# Nanobody mutations against a TonB C-terminal domain-containing protein

Target, a TonB C-terminal domain-containing protein from Methylobacteriaceae: MFLTPAGASAQTRVTPEVREWLSALVAKVATAVKVTRPTPGKRRPVVVEVRVVVAADGTLRDVSVERGSGSRRTDESALAAVMAAAPFGPPPKELLARDGTADLSFPMELAHRR

Starting nanobody, numbered sequentially along the chain: EVQLVESGGGLVQPGGSLRLSCAASGFTVSRNDIGWFRQAPGQEREFVALIYSVRGLTDYSDSAKGRFTISRDNAKNTVYLQMNSLKPEDTGVYFCAARAVLTMDPGDSEFDYWGQGTQVTVSS

Here is the predicted structure of the unmutated complex.
């Protein structure tokens, strides 16, 4: 009999399923950023923190800017990239809240326009 | 300016425990992926443990699983590595590292910011 210690961790370990799904999400968003990027040549990357809500069937329910970059154009580009990358496929159950959605907050790195 | 400062290293006997601290300034630890890496002389730096900004997910190398625990104290802007059941093979310099961009690759090439390291020596 294998017992899990009570209270051993408040945190979820990355499983192969979680790694695969999140890696795919990151890859789709990165591809969309390349397609939607405005002007090349700037070396000052900016970070936009986005919140993404994915339904159990993999559809995008919501995307919003959690912390902006200081540039409205850059923030809008981040949102457009996430929307263009959807759908993301069904999230693994480890990421689903009780309401059946995966609610993810993460930084996105984009090129900054002068 | 982003800074990561490790502390808590030292000399310990096999089977002992240490807790490493990584104090961050210039960014928020809860909004970044924070990892621990280690390097023994003449060896490549290797992944030990990682705590993700996403939903408190954690990841461990095979050698760390079951013995090491990574944790985060957001109020102190600090990440910890609790190391139990230490072995001589755990000897090395332990580095804290951070990245702002979510990726599921624990490789050290994905991390942009590094501390100076703290020495851990496990010896009789």
């Amino acid at each position: 009999m294998f017992l899990t210690p009570a209270g051993a961790s408040a945190q979820t370990r990355v499983t192969p399923e979680v790694r695969e799904w999140l890696s795919a999400l990151v890859a789709k968003v990165a591809t969309a950023v390349k397609v939607t990027r405005p002007t090349p040549g700037k070396r000052r990357p900016v970070v936009v923190e986005v919140r993404v809500v994915v339904a159990a069937d993999g559809t995008l329910r919501d995307v919003s800017v959690e912390r902006g970059s200081g540039s409205r154009r850059t923030d809008e580009s981040a949102l457009a990239a996430v929307m263009a990358a959807a759908p993301f496929g069904p999230p693994p159950k480890e990421l689903l809240a009780r309401d059946g959605t995966a609610d993810l907050s993460f930084p996105m790195e984009l090129a900054h326009r002068r | 300016e982003v800074q990561l400062v490790e502390s808590g290293g030292g000399l310990v006997q096999p089977g002992g425990s240490l807790r490493l601290s990584c104090a961050a300034s210039g960014f928020t630890v809860s909004r970044n992926d924070i990892g621990w890496f280690r390097q023994a002389p003449g060896q490549e730096r290797e992944f030990v443990a990682l705590i993700y900004s996403v939903r408190g997910l954690t990841d461990y190398s095979d050698s760390a699983k079951g013995r090491f625990t990574i944790s985060r104290d957001n109020a102190k802007n600090t990440v910890y590595l609790q190391m139990n059941s230490l072995k001589p093979e755990d000897t090395g310099v332990y580095f804290c590292a951070a990245r702002a961009v979510l990726t599921m690759d624990p490789g050290d090439s994905e991390f942009d910011y590094w501390g100076q390291g703290t020495q851990v020596t496990v010896s009789s």

All structures and binding effects described here come from computation, and none is an experimental observation.

## Arginine in place of Tyr52

Arginine in place of Tyr52, in the binder's CDR2, is predicted to weaken binding greatly. The tyrosine rests against target Val14, whereas the mutant cannot be placed reliably on the target. A flexible, charged side chain is probably a poor substitute for a ring beside this nonpolar residue. The starting design remains the current lead.

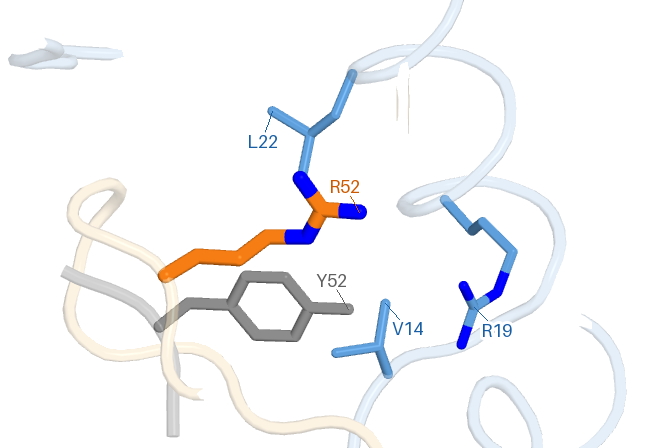
Arginine (orange) in place of binder Tyr52 (gray), with target Val14, Arg19 and Leu22 in blue. Dashes in these pictures mark polar contacts in a single prediction; the text follows the consensus of the predictions, so the two can differ.

## Serine in place of Gly56

Serine in place of Gly56, also in CDR2, gives a predicted gain. The glycine forms a backbone hydrogen bond with target Thr12, while the serine bonds to target Ser9 instead, which may suit this polar loop. Binder Arg31 also shifts its packing from target Glu49 to Arg67, so the cause need not be local. This mutant becomes the current lead.

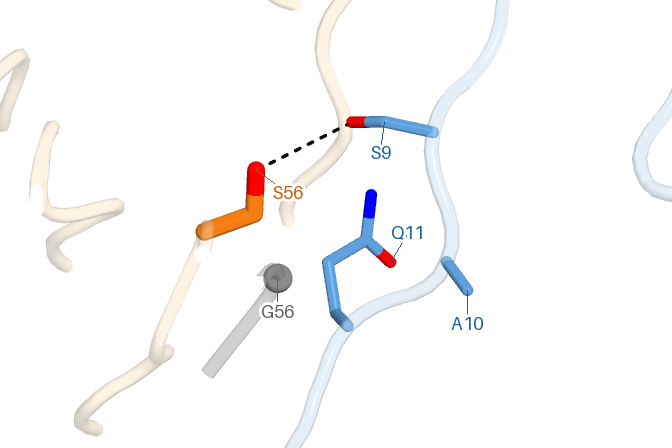
Serine in place of binder Gly56, with target Ser9, Ala10 and Gln11.

## Tyrosine in place of Thr58

With tyrosine in place of Thr58 in CDR2, the predicted loss is large. The threonine touches target Gln11 and pairs its backbone with target Thr12 and Val14. No dependable complex emerges for the mutant, perhaps because the bulky ring prevents the backbones from approaching closely. Thr58 stays.

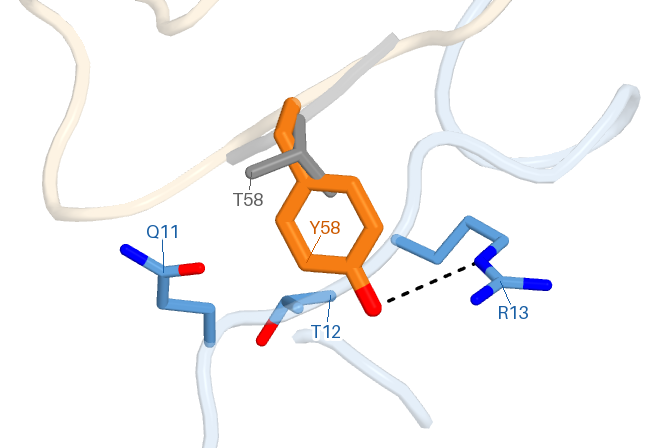
Tyrosine in place of binder Thr58, with target Gln11, Thr12 and Arg13.

## Alanine in place of Glu110

In CDR3, alanine in place of Glu110 is predicted to strengthen binding. The glutamate forms a salt bridge with target Arg37, the alanine has no lasting partner, and binder Met104 loses touch with target Val14. These contacts do not explain the gain, although an exposed salt bridge often contributes little. Ala110 joins the current lead.

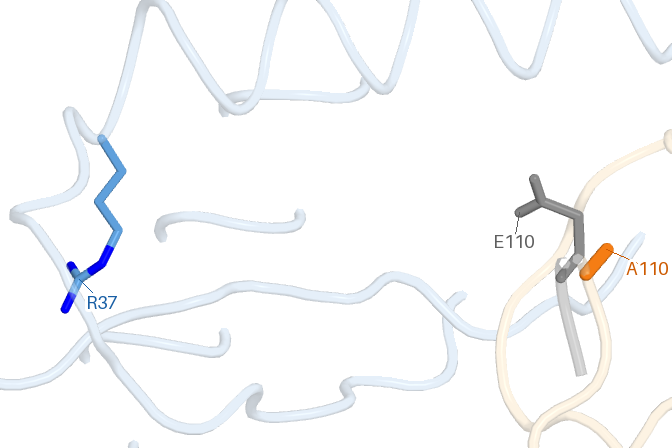
Alanine in place of binder Glu110, with target Arg37.

## Leucine in place of Asp59, valine in place of Met104

Leucine in place of Asp59 in CDR2, together with valine in place of Met104 in CDR3, brings a large predicted loss. Asp59 touches target Val14 and forms a salt bridge with target Arg19, while Met104 lies along the target helix at Arg19, Leu22 and Ser23. The mutant's position on the target is uncertain. The missing charge, the shorter reach of valine or both could be responsible, and neither mutation is kept.

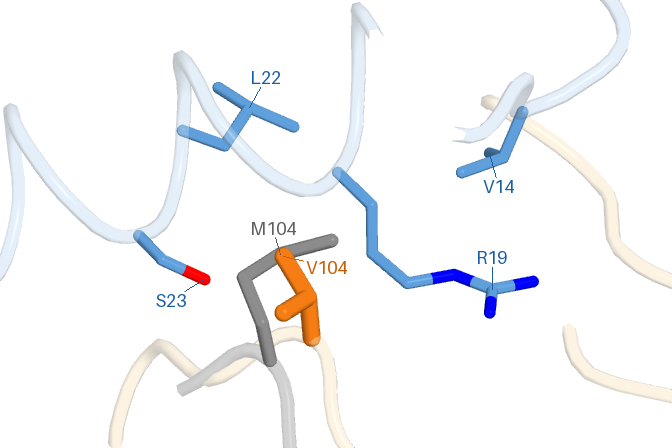
Valine in place of binder Met104, with target Val14, Arg19, Leu22 and Ser23.

## Isoleucine in place of Val54

Isoleucine in place of Val54, in CDR2, is predicted to weaken binding. Both side chains meet target Phe106, but in the mutant binder Met104 no longer rests against target Arg19. The extra carbon may disturb an already snug fit. The current lead keeps valine.

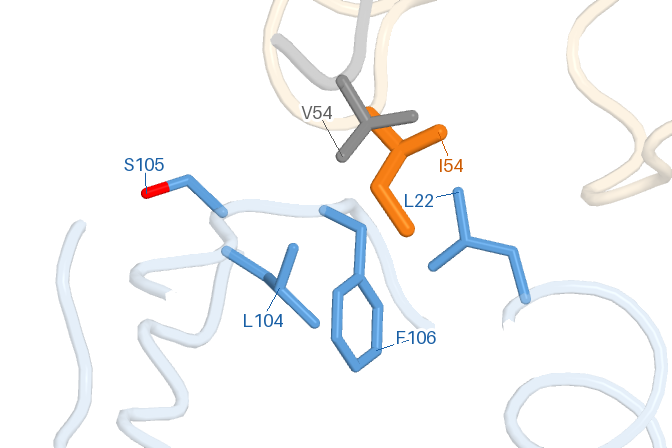
Isoleucine in place of binder Val54, with target Leu22, Leu104, Ser105 and Phe106.

## Phenylalanine in place of Tyr52

Phenylalanine in place of Tyr52 in CDR2 leaves predicted binding about the same. Either ring lies against target Val14. Taken with the arginine mutant, this suggests that the ring matters and its hydroxyl is dispensable. The current lead is unchanged.

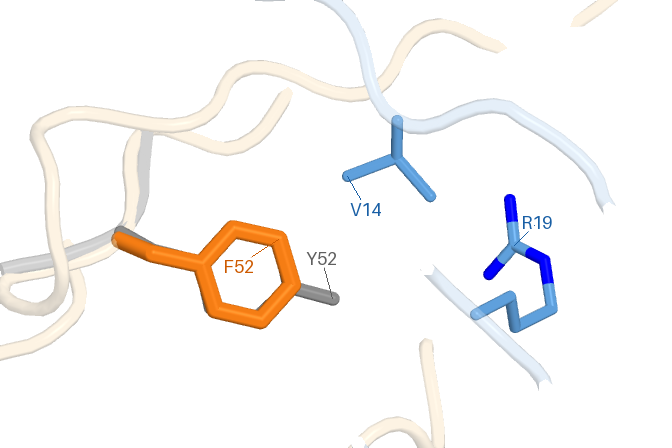
Phenylalanine in place of binder Tyr52, with target Val14 and Arg19.

## Glycine in place of Arg55, aspartate in place of Met104

A mutant with glycine in place of Arg55 in CDR2 and aspartate in place of Met104 in CDR3 shows a large predicted loss. Arg55 hydrogen-bonds to the backbone of target Leu95 and leans on target Leu104, while binder Met104 covers target Arg19, Leu22 and Ser23. The mutant has no convincing bound arrangement. Glycine removes a side chain and aspartate puts charge where a nonpolar group sat, so either could be costly. Both are dropped.

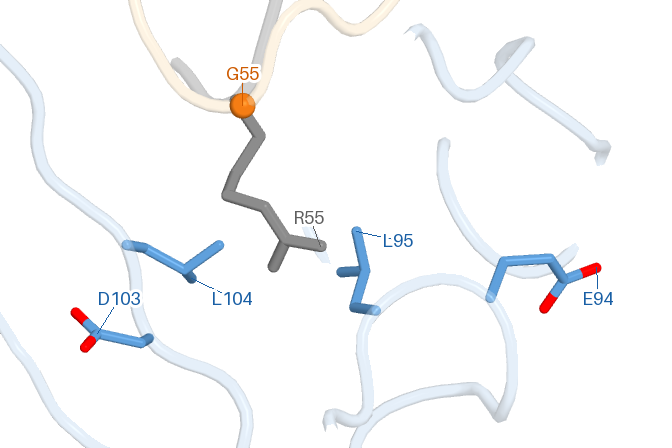
Glycine in place of binder Arg55, overlaid on the earlier design's pose, with target Glu94, Leu95, Asp103 and Leu104.

## Serine in place of Arg55, methionine in place of Ala100

Combining serine in place of Arg55 in CDR2 with methionine in place of Ala100 in CDR3 is predicted to weaken binding sharply. Serine trades the arginine's contacts with target Leu95 and Leu104 for hydrogen bonds to the backbone of target Ser105. Ala100 grazes target Pro107, but methionine finds no steady partner.

Elsewhere, binder Ser53 meets target Pro107, binder Val54 meets target Leu22, and binder Val101 leaves target Glu109. Binder Met104 exchanges its packing against target Arg19 for a backbone hydrogen bond. The new contacts apparently do not compensate for the old, and the pair is set aside.

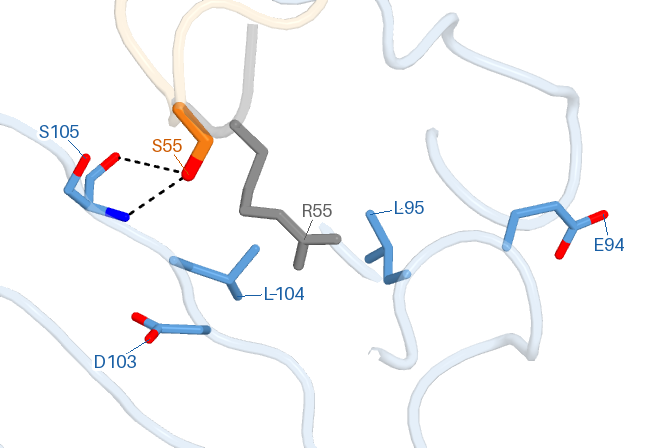
Serine in place of binder Arg55, with target Glu94, Leu95, Asp103, Leu104 and Ser105.

## Methionine in place of Phe111

Methionine in place of Phe111, in CDR3, makes little difference to predicted binding. Neither residue engages the target steadily. Binder Met104 gains contact with target Val14 and a backbone hydrogen bond to target Arg19, without evident benefit. Phe111 is retained.

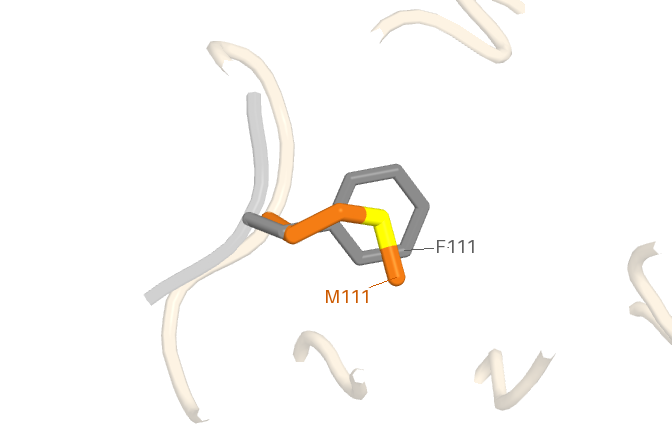
Methionine in place of binder Phe111, with no target residue near enough to draw.

## Arginine in place of Val101

Arginine in place of Val101, in CDR3, yields a predicted gain. Valine simply rests against Glu109 on a target strand, whereas arginine keeps that packing and adds a salt bridge. Binder Arg31 also gains packing and a salt bridge with target Glu49, and binder Leu102 forms a backbone hydrogen bond with target Pro107. Matching the charge plausibly seats both loops better against the strands. This mutant is now the current lead.

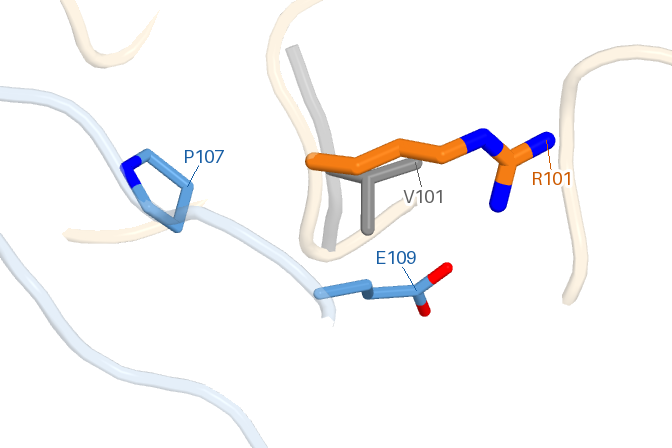
Arginine in place of binder Val101, with target Pro107 and Glu109.

## Valine in place of Ile34

With valine in place of Ile34 in CDR1, predicted binding is essentially unchanged. Neither side chain makes a persistent target contact, which may be why trimming one carbon matters so little. The mutation is not carried forward.

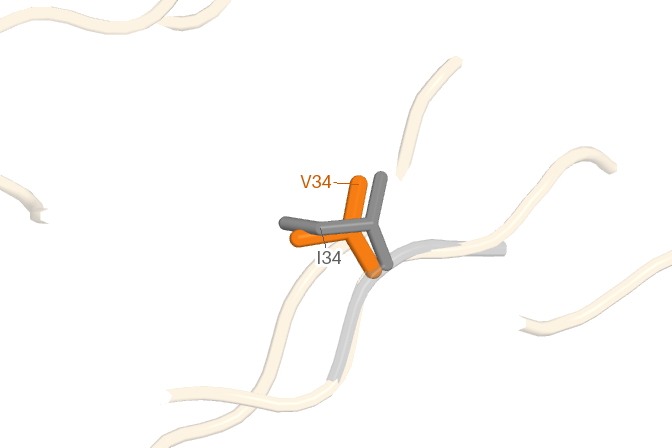
Valine in place of binder Ile34, with no target residue close enough to show.

## Glycine in place of Ser56, threonine in place of Pro106

Glycine in place of Ser56 in CDR2, paired with threonine in place of Pro106 in CDR3, is predicted to strengthen binding. Here serine and glycine alike only brush target Gln11 and Thr12, and neither residue at binder position 106 holds a target contact, so the contacts offer no explanation. Serine was favored earlier, but in a different background, and neither mutation can be credited alone. Both enter the current lead.

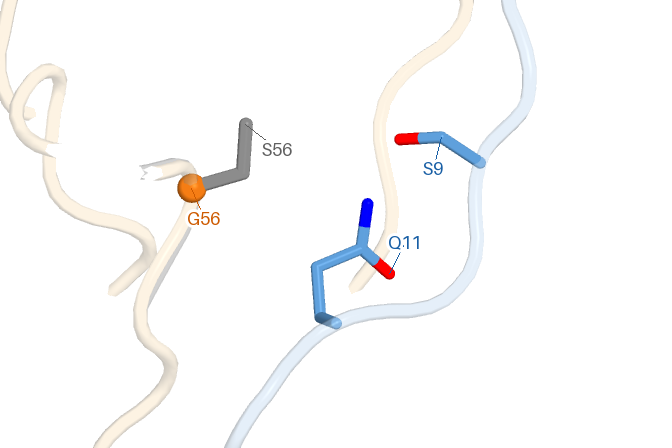
Glycine in place of binder Ser56, with target Ser9 and Gln11.

## Lysine in place of Arg55, tryptophan in place of Leu102

Lysine in place of Arg55 in CDR2 and tryptophan in place of Leu102 in CDR3 together produce a large predicted loss. Lysine still touches target Leu104 but loses both the packing and the hydrogen bond with target Leu95. Tryptophan keeps the leucine's contacts with target Val26 and Phe106 and adds target Leu22 and Leu25, yet loses the backbone bond to target Pro107. The added bulk may come at the expense of hydrogen-bond geometry, though the two effects cannot be separated. Neither mutation is adopted.

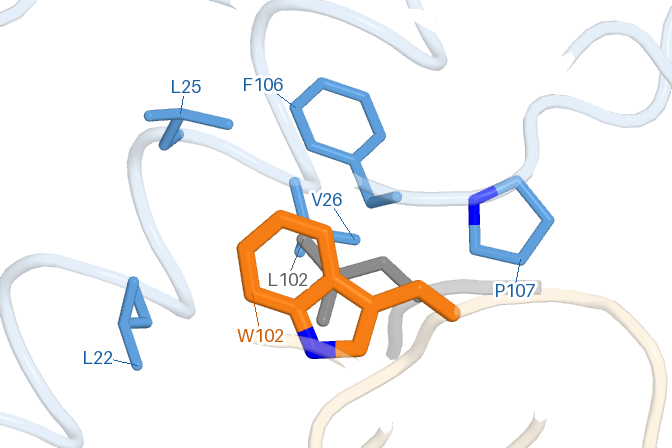
Tryptophan in place of binder Leu102, with target Leu22, Leu25, Val26, Phe106 and Pro107.

## Isoleucine in place of Val54, leucine in place of Ala100

Isoleucine in place of Val54 in CDR2, now with leucine in place of Ala100 in CDR3, gives a predicted loss. Valine touches target Leu104, and isoleucine additionally reaches target Leu22 and Phe106. Leucine, like alanine, skims target Val47 and Pro107, but misses target Glu109, and binder Arg31 stops packing against target Arg67. Isoleucine was unfavorable alone and may contribute again despite its wider contacts. The current lead stands.

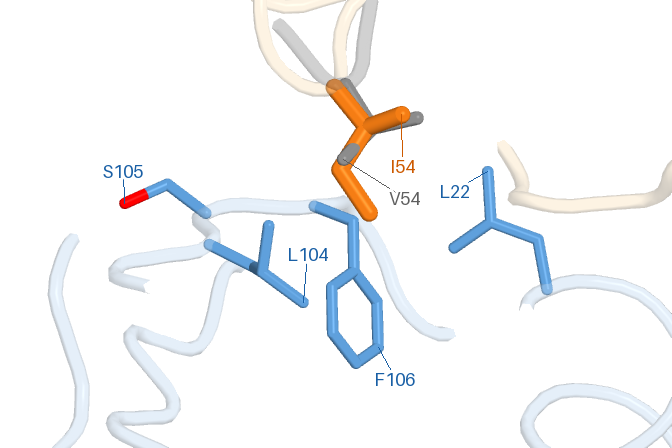
Isoleucine in place of binder Val54, with target Leu22, Leu104, Ser105 and Phe106.

## Isoleucine in place of Leu57

Isoleucine in place of Leu57, in CDR2, is predicted to weaken binding. Leucine nestles among target Thr12, Val14 and Leu95, while isoleucine touches target Thr12 and Leu22. Binder Tyr52, Val54 and Arg55 also lose their packing against target Val14, Leu104 and Leu95, respectively. Moving the side-chain branch closer to the backbone seems to unsettle much of the loop, and Leu57 stays.

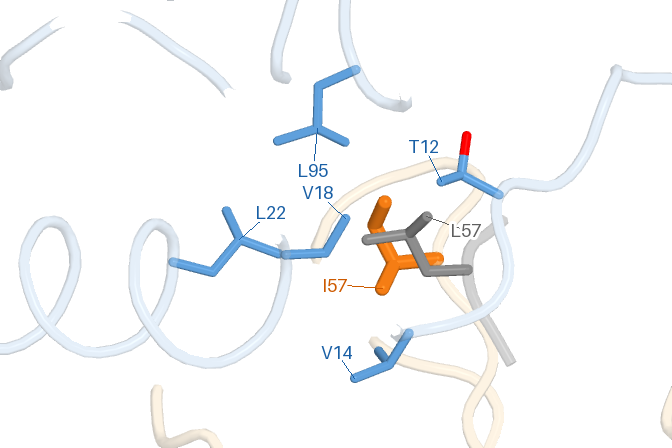
Isoleucine in place of binder Leu57, with target Thr12, Val14, Val18, Leu22 and Leu95.

## The final design

The best design overall carries arginine in place of Val101, threonine in place of Pro106 and alanine in place of Glu110, with position 56 back at glycine. Its predicted gain over the start is large.

Final sequence: EVQLVESGGGLVQPGGSLRLSCAASGFTVSRNDIGWFRQAPGQEREFVALIYSVRGLTDYSDSAKGRFTISRDNAKNTVYLQMNSLKPEDTGVYFCAARARLTMDTGDSAFDYWGQGTQVTVSS

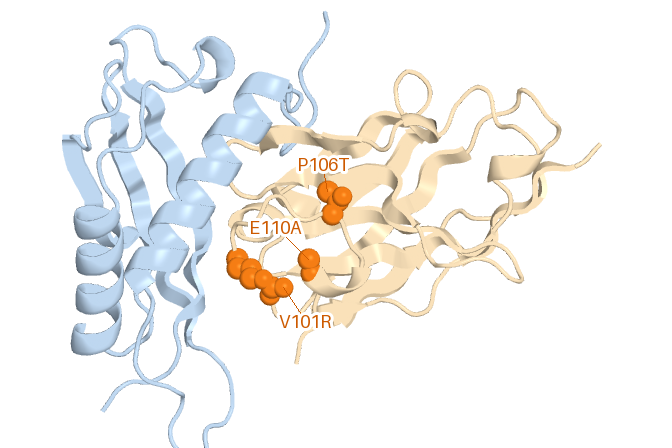
The whole final complex, with the target pale blue, the binder pale orange and side chains that differ from the start as orange spheres.

## What this target wants from a binder

The predictions favor a closely fitted CDR2, with an aromatic ring at position 52 against target Val14, valine at 54, and leucine at 57 between target Val14 and Leu95. Threonine at 58 suits the backbone pairing with target Thr12 and Val14. In CDR3, they favor arginine at 101 opposite target Glu109, and alanine over glutamate at 110.

The modelled interface also rests on binder Leu102 against target Val26 and Phe106, binder Met104 along the target helix, binder Arg55 at the backbone of target Leu95, and binder Asp59 opposite target Arg19. These residues change only in double mutants, so their individual importance is less certain. Binder Arg31 pairs with target Glu49 but is untested.

The predictions argue against arginine at binder position 52, tyrosine at 58, and isoleucine at 54 or 57. More broadly, they favor matched charges and intact backbone hydrogen bonds over larger side chains that merely touch more of the target.